# Mutating a nanobody against a DUF956 protein

Our target was a DUF956 domain-containing protein from Lactobacillales: MTEQLNSQVEYMIRANSFYNPLIPKAGIFLVGDKGIEFMAKSGTGFIQIPWTSIEQVRVQLFFGGRYVRGFFIDTDEDDSLEFVISDGKACLRAMRRHLAREKFSAIEESFQLFFRKGNQNNPT

The starting nanobody, numbered sequentially along its chain: QLQLVESGGGLVQAGGSLRLSCTASGSMNLYGWFRQGPGKEREFVAVISGSGTHTYYVDSVKGRFTISRDNAKNTLYLQMNSLKSEDTAVYYCAAGNRLNIDDFYWGKGTRVTVSS

Computed backbone of the complex, before any changes:
């Protein structure tokens, strides 16, 4: 627990972590130069995920892809960590600076409309 | 080793204002104010990135409190307006390089008491 991951903070937003799906915790979701950090507002429960450990981001879309609720982050350690984000589109834009578009997919039936690869409908 | 020196706490009436200051001996990625009210666990109040460009506030203080930094003076501020009795707490300046409470350097705290 002494290892620093990020040297630059690029984005911060309010989020809920469902690390324990029965007890979601509100806190700070941070996007940095080397990965993601989350800390609950109580100061308990710290999550750190290097970009290099992320295998995919499965995005929760609603209303025909107009609303991003949040996402599951699937890691190379077979963890799946759910976050619900107060501004999901802005958070995804911050994350896409570090993850190839192929790592993003949608859970809802309209996910291809939101994450179309090679098409200009996707904001950058 | 980082040293953090706080000032600005005191007694204030509800609806009043108070400004906390914290001078740091060095630079970190993250700075914040935490508080611990009577019989409560310590909680975030506000966090600011080292660059000063990204902030976070707990919902109970949004619109009333403003966190800021003066990078030239290496000083962190918390402007507290429209104070309520529920804001009564010991306020702690904190700084660190990641969002982990176990890694933060902490000031000794400054007491804020809001009387009704």
């Amino acid at each position: 627990m002494t290892e620093q991951l990020n040297s630059q903070v690029e984005y911060m937003i309010r989020a809920n972590s469902f690390y324990n799906p029965l007890i979601p915790k509100a806190g700070i979701f941070l996007v940095g130069d080397k990965g993601i950090e989350f800390m609950a507002k109580s100061g308990t429960g710290f999550i750190q995920i290097p970009w290099t450990s992320i295998e995919q981001v499965r995005v929760q879309l609603f209303f025909g892809g107009r609303y991003v609720r949040g996402f599951f982050i699937d890691t190379d350690e077979d963890d799946s960590l759910e976050f619900v984000i107060s501004d999901g589109k802005a958070c995804l834009r911050a994350m896409r600076r570090h993850l190839a578009r192929e790592k993003f997919s949608a859970i809802e039936e309209s996910f291809q409309l939101f994450f179309r690869k090679g098409n200009q409908n996707n904001p950058t | 080793q980082l040293q953090l020196v706080e000032s600005g706490g005191g007694l204030v009436q509800a609806g009043g204002s108070l400004r906390l200051s914290c001078t740091a001996s060095g630079s970190m990625n993250l700075y914040g104010w935490f508080r611990q009210g009577p019989g409560k666990e310590r909680e975030f109040v506000a966090v600011i990135s080292g660059s000063g460009t990204h902030t976070y506030y707990v919902d109970s203080v949004k619109g009333r409190f403003t966190i800021s930094r003066d990078n030239a003076k290496n000083t962190l501020y918390l402007q507290m307006n429209s104070l309520k009795s529920e804001d009564t707490a010991v306020y702690y300046c904190a700084a660190g390089n990641r969002l982990n409470i176990d890694d933060f350097y902490w000031g000794k705290g400054t007491r804020v008491t809001v009387s009704s």

Every structure and outcome here came from computing and comparing predicted interfaces, and none was measured.

## Mutant 1

We began with R98S, L99K and F104I in the binder. R98 had hydrogen-bonded to the backbone of target M1 and E3 and touched T2 and F46. L99 had nestled among target I28, L30, E37 and M39, its backbone bonded to E37, while F104 had no steady partner.

Checked in silico, this looked like a major downgrade, so the starting design stayed as the reference. No reliable pose emerged, but lysine plausibly paid for bringing a charge into a largely hydrophobic patch.

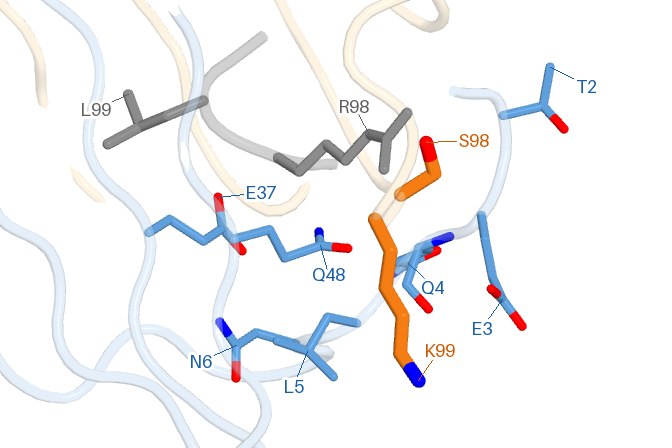
R98S and L99K are overlaid on the reference pose near target T2, E3 and E37, with old side chains gray, new ones orange and target residues blue. Only one of the repeated predictions is pictured each time, with dashes for its possible hydrogen bonds; the discussion ignores those that don't recur across predictions.

## Mutant 2

Next came H54Y, R98S and L99N. Binder H54 had rested against target E10 and hydrogen-bonded to its backbone. R98 had held the target's N-terminus, and L99 its hydrophobic patch.

The prediction was a far worse binder, and the reference stood. The nanobody could not be placed with confidence. One suspect was asparagine, which is close to leucine in size but has an amide that is costly to bury.

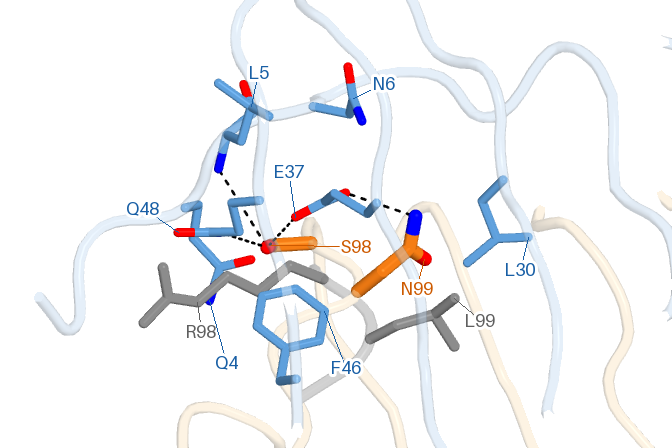
R98S and L99N appear with target Q4, L30, E37 and F46.

## Mutant 3

Here the mutations were S49M, Y56F and L99A. Binder S49 had touched target V9, Y56 had leaned on target R14 and I28, and L99 had covered the neighboring patch.

Together they were predicted to render the binder far less potent than the reference, and were dropped. No convincing complex formed. Alanine may have left the patch underfilled, though the longer methionine or the missing tyrosine hydroxyl could also have mattered.

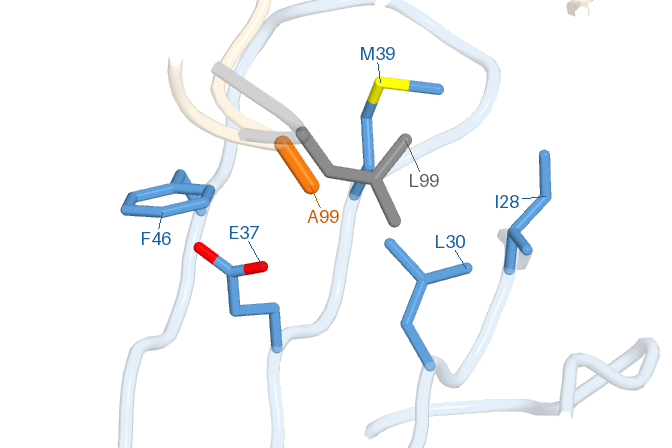
L99A is shown among target I28, L30, E37, M39 and F46.

## Mutant 4

What about larger side chains, with L30Y, T55L and L99W? The binder's L30 had met V9 and the target's own L30, which binder L99 also touched. T55 had only grazed target M12.

On a computational check, this looked like a steep downgrade, and the reference remained. The pose was uncertain, but two bulky rings may have crowded a surface that accommodated two leucines.

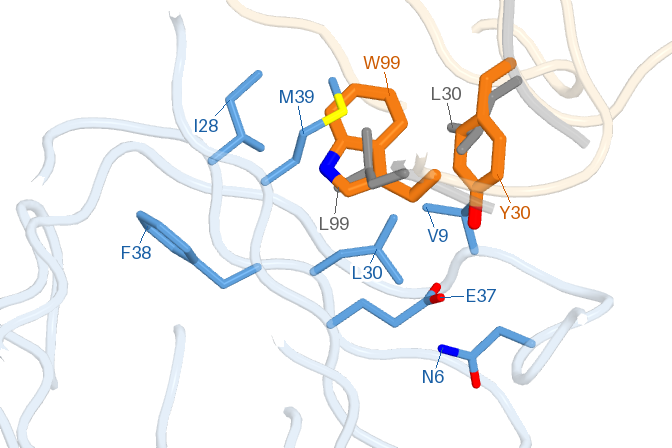
L99W and L30Y appear beside target V9, I28, L30 and M39.

## Mutant 5

This mutant combined I48V, L99F and D103Y. Binder I48 had brushed target M12 and D103 had brushed target M1, whereas L99 had sat against the strands bearing target I28 and M39.

The computed result was a much worse binder, with no dependable pose, and nothing was kept. Phenylalanine preserved the hydrophobic character at 99, which suggested that leucine's branched shape mattered too, although the accompanying mutations clouded that reading.

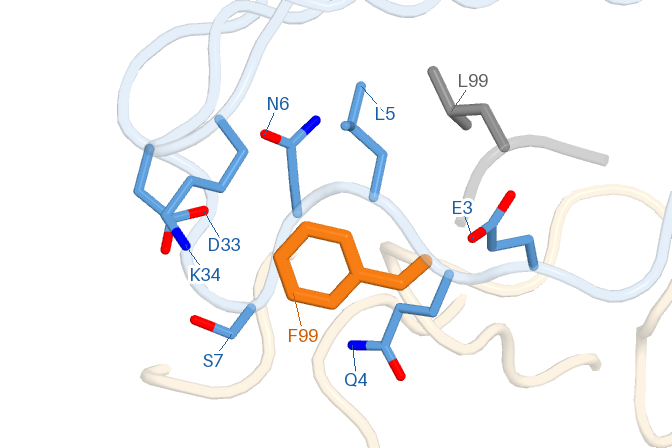
L99F is superimposed on the reference pose, with target Q4, N6, D33 and K34 drawn.

## Mutant 6

Then came N29S, T55I and N97Y. Binder N29 had skimmed the target from N6 to V9, T55 had grazed target M12, and N97 had rested on target Q4.

The modelling suggested these would leave the binder far less potent than the reference, so they were set aside. No trustworthy contacts were available to explain it. Perhaps tyrosine was too large for the space beside the target's N-terminal loop.

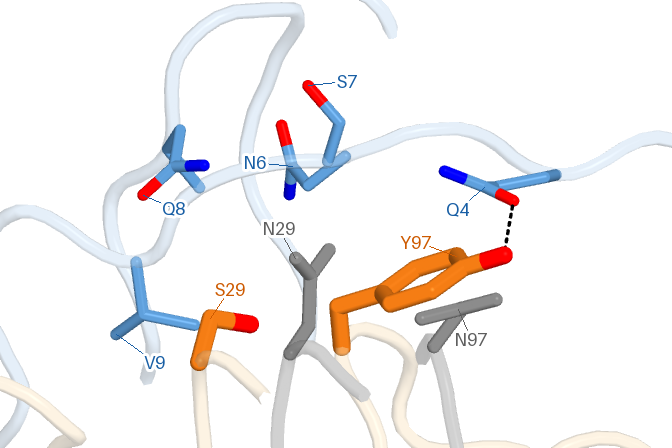
N29S and N97Y are shown with target Q4, N6, S7, Q8 and V9.

## Mutant 7

The next set was V47F, D103L and F104M. Of these binder residues, only V47 had made firm contact, against target M12 and I28.

Tested in silico, it looked like a large downgrade, and the reference held. The binding arrangement was unresolved. Valine's partners were both hydrophobic, so any trouble from phenylalanine probably came from its bulk.

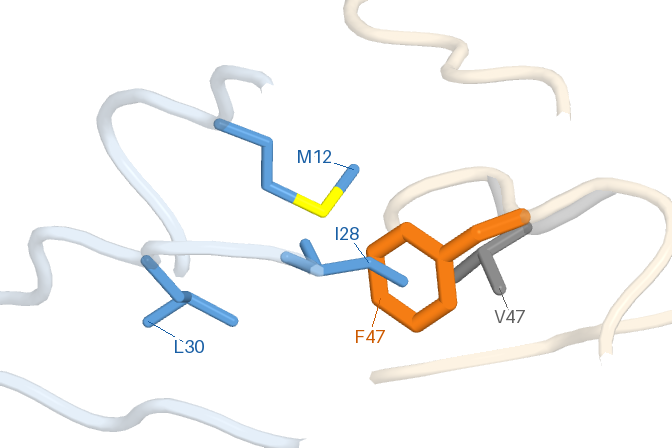
V47F is laid onto the reference pose beside target M12, I28 and L30.

## Mutant 8

Now the binder received N29T, I48G and Y56F. N29 and I48 had made only glancing contact, near target S7 and M12 respectively, while Y56 had lain against target R14 and I28.

This gave a far worse predicted binder, without a credible pose, and it was discarded. Glycine may have loosened the nanobody's strand, or the tyrosine hydroxyl may have suited the polar surroundings of target R14.

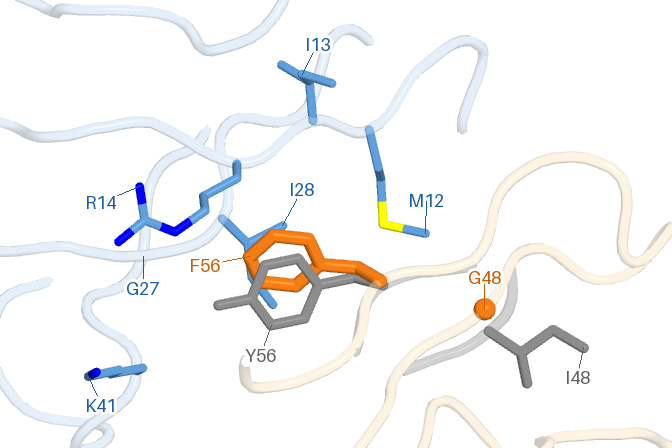
Y56F and I48G are overlaid on the reference pose near target M12, R14 and I28.

## Mutant 9

H54Y, R98L and D103G followed. Binder H54 had bonded to the target backbone at E10, and R98 at M1 and E3. D103 had scarcely reached target M1.

Relative to the reference, the trio was predicted to make binding far weaker, and it went no further. No clear pose accounted for this. The combination may have given up polar contacts without gaining useful packing, while glycine made the binder's loop more flexible.

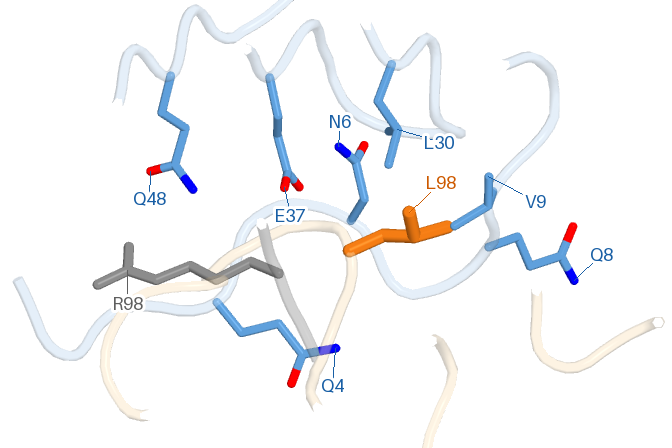
R98L is placed on the reference pose with target Q4, N6, L30 and E37.

## Mutant 10

This one carried N29S, S49V and F104W. Binder N29 had lightly met the target's N6 to V9 stretch, S49 had touched target V9, and F104 had lacked a lasting contact.

Checked by computation, it looked like a severe downgrade, leaving the reference unchanged. Two of these mutations were modest in size, and with no reliable placement, the contacts offered no explanation.

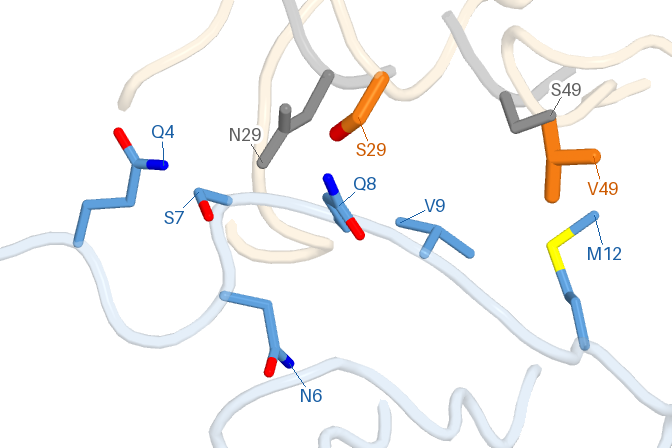
N29S and S49V appear near target N6, S7, V9 and M12.

## Mutant 11

Next were V47I, N97S and R98G. Binder V47 had contacted target M12 and I28, while N97 and R98 had together engaged the target's N-terminus, from M1 to Q4.

The prediction was a worse binder, though by less than the earlier mutants, and the reference stayed. Again the pose was doubtful. Trimming two adjacent side chains might have left the loop that presented binder L99 less well supported.

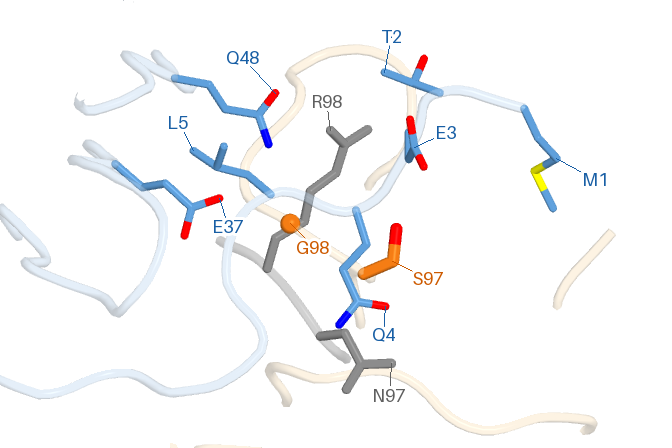
R98G and N97S are shown against target M1, T2, E3 and Q4.

## Mutant 12

Here we had S49V, H54W and R98Y. Binder S49 and H54 had sat against target V9 and E10 respectively, and R98 had reached the target's N-terminus and F46.

These were expected to render the binder much less potent than the reference, and none was retained. The prediction settled on no firm pose. The two large aromatics may have fitted poorly, but neither was tested alone.

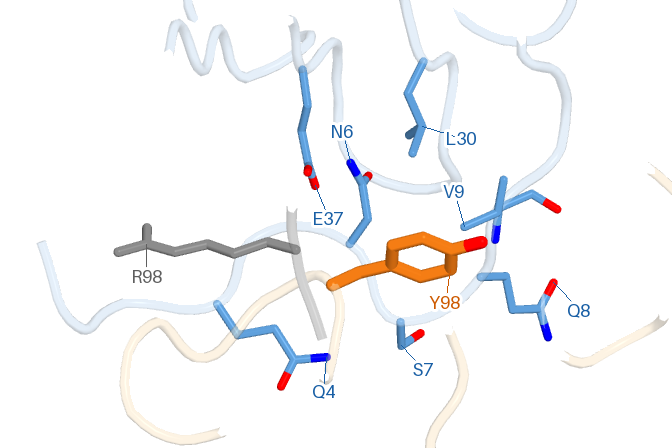
R98Y is overlaid on the reference pose near target Q4, N6, V9 and E37.

## Mutant 13

Then came R98T, I101V and D103N. Binder R98 had bonded to the backbone of target M1 and E3, I101 had touched target G43, and D103 had grazed target M1.

Checked in silico, this looked like a major upgrade, and all three mutations entered the new reference. T98 exchanged arginine's contacts for packing against target Q4 and E37. V101 reached target M39 as well as G43, while N103 only brushed target M1 and T2. Elsewhere, binder N29 gained a hydrogen bond to the backbone of target S7, H54 met target M12, and L99 met target F38.

So arginine's hydrogen bonds were dispensable, at least in this combination. Compact, beta-branched side chains may have let the loop seat more closely, though no single mutation could claim the credit.

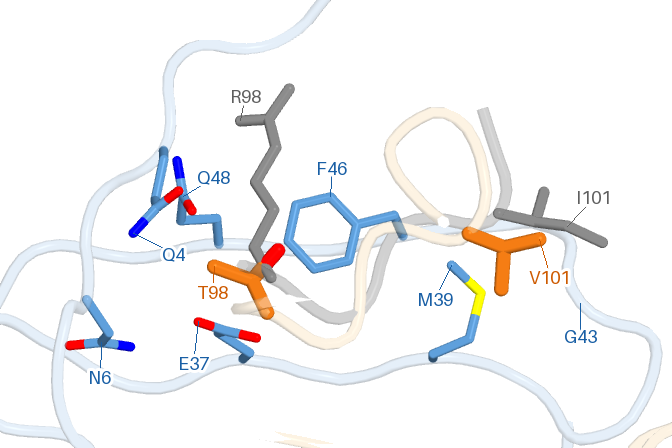
R98T and I101V appear with target Q4, E37, M39 and G43.

## Mutant 14

Onto that reference went L30D, Y56S and N103Q. Binder L30 had touched target V9 and L30, Y56 had covered target R14, G27 and I28, and N103 had skimmed the target's N-terminus.

The modelled result was a far worse binder, and it was dropped. The nanobody adopted a different pose. D30 lay against target F62 and F63, bonding to the latter's backbone, while S56 hydrogen-bonded to target Y67 and touched R69. Q103 had no steady partner. Stripping nonpolar surface from two positions probably undermined the original site.

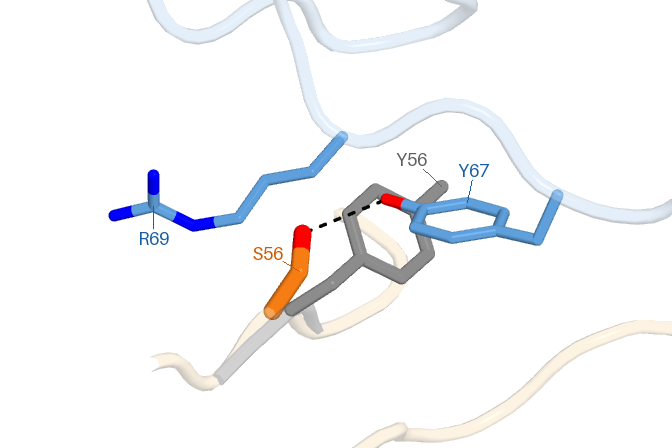
Y56S is shown by target Y67 and R69, with the reference binder laid onto the new pose.

## Mutant 15

The next mutations were H54L, Y56D and N100T. Binder H54 had bonded to the backbone of target E10 and touched Y11 and M12. Y56 had lain over target R14, G27 and I28, and N100 against target F46.

They were predicted to leave the binder far less potent than the reference, which stayed in place. No secure pose emerged. Aspartate might seem a natural partner for target R14, but it probably could not replace the packing of a ring.

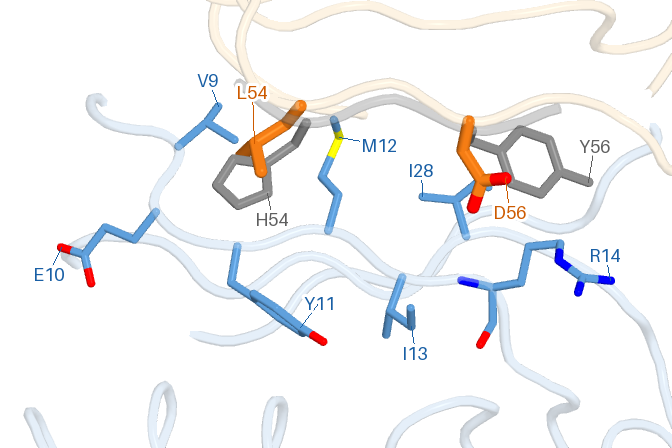
Y56D and H54L appear along target E10, Y11, M12, R14 and I28.

## Mutant 16

This mutant brought together L30M, Y56Q and N100F. Binder L30 had met target V9 and L30, Y56 had met target R14, G27 and I28, and N100 had met target F46.

Examined in silico, it looked like a large downgrade and was not kept. M30 touched target V9 and M12. Q56 shifted to target M12 and I13, bonding to the M12 backbone, and F100 reached target T2, F46 and Q48. Binder F34 picked up target M39, and T98 bonded to target E37 but left Q4. Meanwhile, L99 lost its packing against target E37 and F38. The new contacts apparently failed to repay those lost at binder positions 56 and 99.

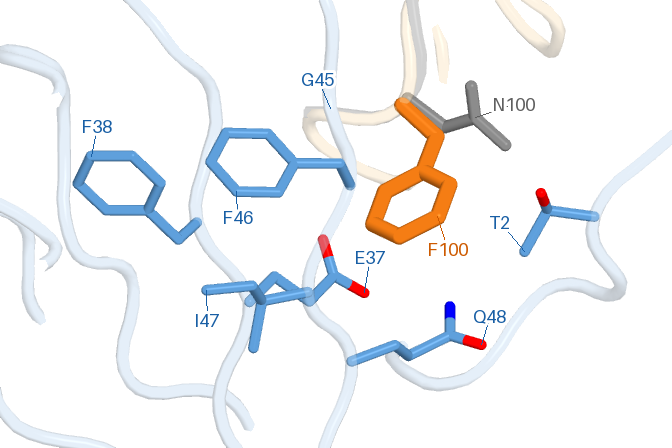
N100F is shown with target T2, E37, F38, F46 and Q48.

## Mutant 17

Now the mutations were S49T, H54Y and F104W. Binder S49 had touched target V9, and H54 had bonded to the backbone of target E10 while resting on Y11 and M12. F104 had no consistent partner.

The prediction was a far better binder, and all three were carried forward. T49 now met target M12, and Y54 kept target Y11 and M12 but lost the hydrogen bond. Binder N29 gained packing against target V9, and the backbone of Y57 bonded to target R14. W104 made no steady contact, leaving its role unexplained.

Threonine's extra methyl and tyrosine's broader ring may have improved the fit along this target strand. H54Y and F104W had both appeared in losing mutants, so a poor result for a group had not ruled out its members.

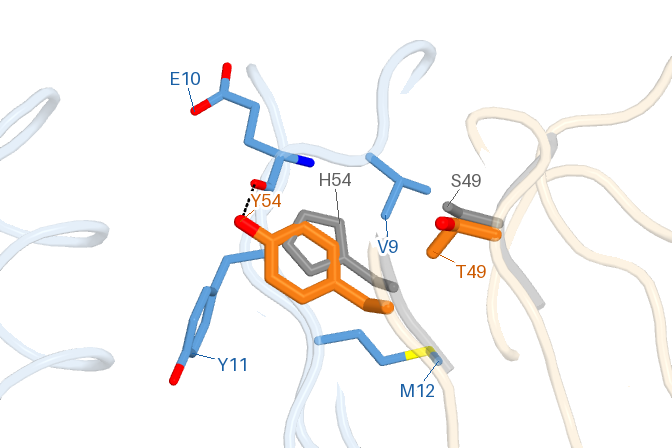
H54Y and S49T appear beside target V9, E10, Y11 and M12.

## What the target asked of a binder

Mutant 17 was the best design overall, predicted to bind far better than the start, and carried S49T, H54Y, R98T, I101V, D103N and F104W.

Its sequence: QLQLVESGGGLVQAGGSLRLSCTASGSMNLYGWFRQGPGKEREFVAVITGSGTYTYYVDSVKGRFTISRDNAKNTLYLQMNSLKSEDTAVYYCAAGNTLNVDNWYWGKGTRVTVSS

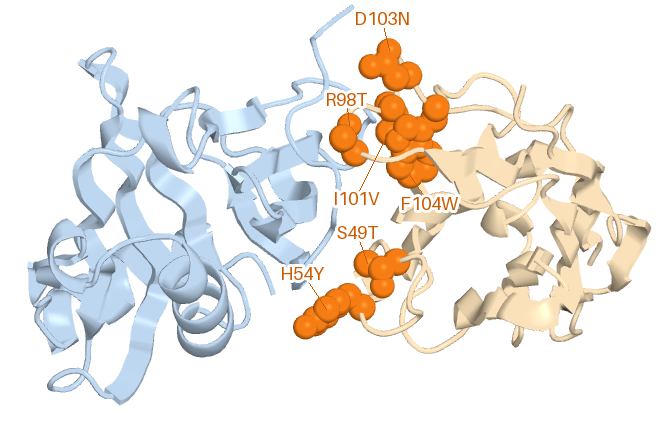
The whole final complex shows the target in pale blue and the binder in pale orange, with side chains that differ from the start as orange spheres.

The predictions favored medium-sized aliphatic side chains over the target's hydrophobic patch: binder L99 against target I28, L30, F38, M39 and F46, flanked by binder L30 and V47. They also favored tyrosines at 54, against target Y11 and M12, and at 56, against target R14, G27 and I28. Compact, branched residues suited binder positions 49, 98 and 101, at least in the combinations tried.

Around these, binder N29 bonded to the backbone of target S7, and N100 rested on target F46. Binder F44 packed by target I28 and M39 and shared a backbone hydrogen bond with K41, while D59 formed a salt bridge with target R14. Neither F44 nor D59 was ever mutated.

The predictions disfavored every mutant that replaced binder L30, Y56 or L99, whether 99 became charged, polar, tiny or aromatic. Mutants with rings at 47, 97, 98 or 100 also fared poorly. Because mutations always came in threes, each of these preferences remained an inference.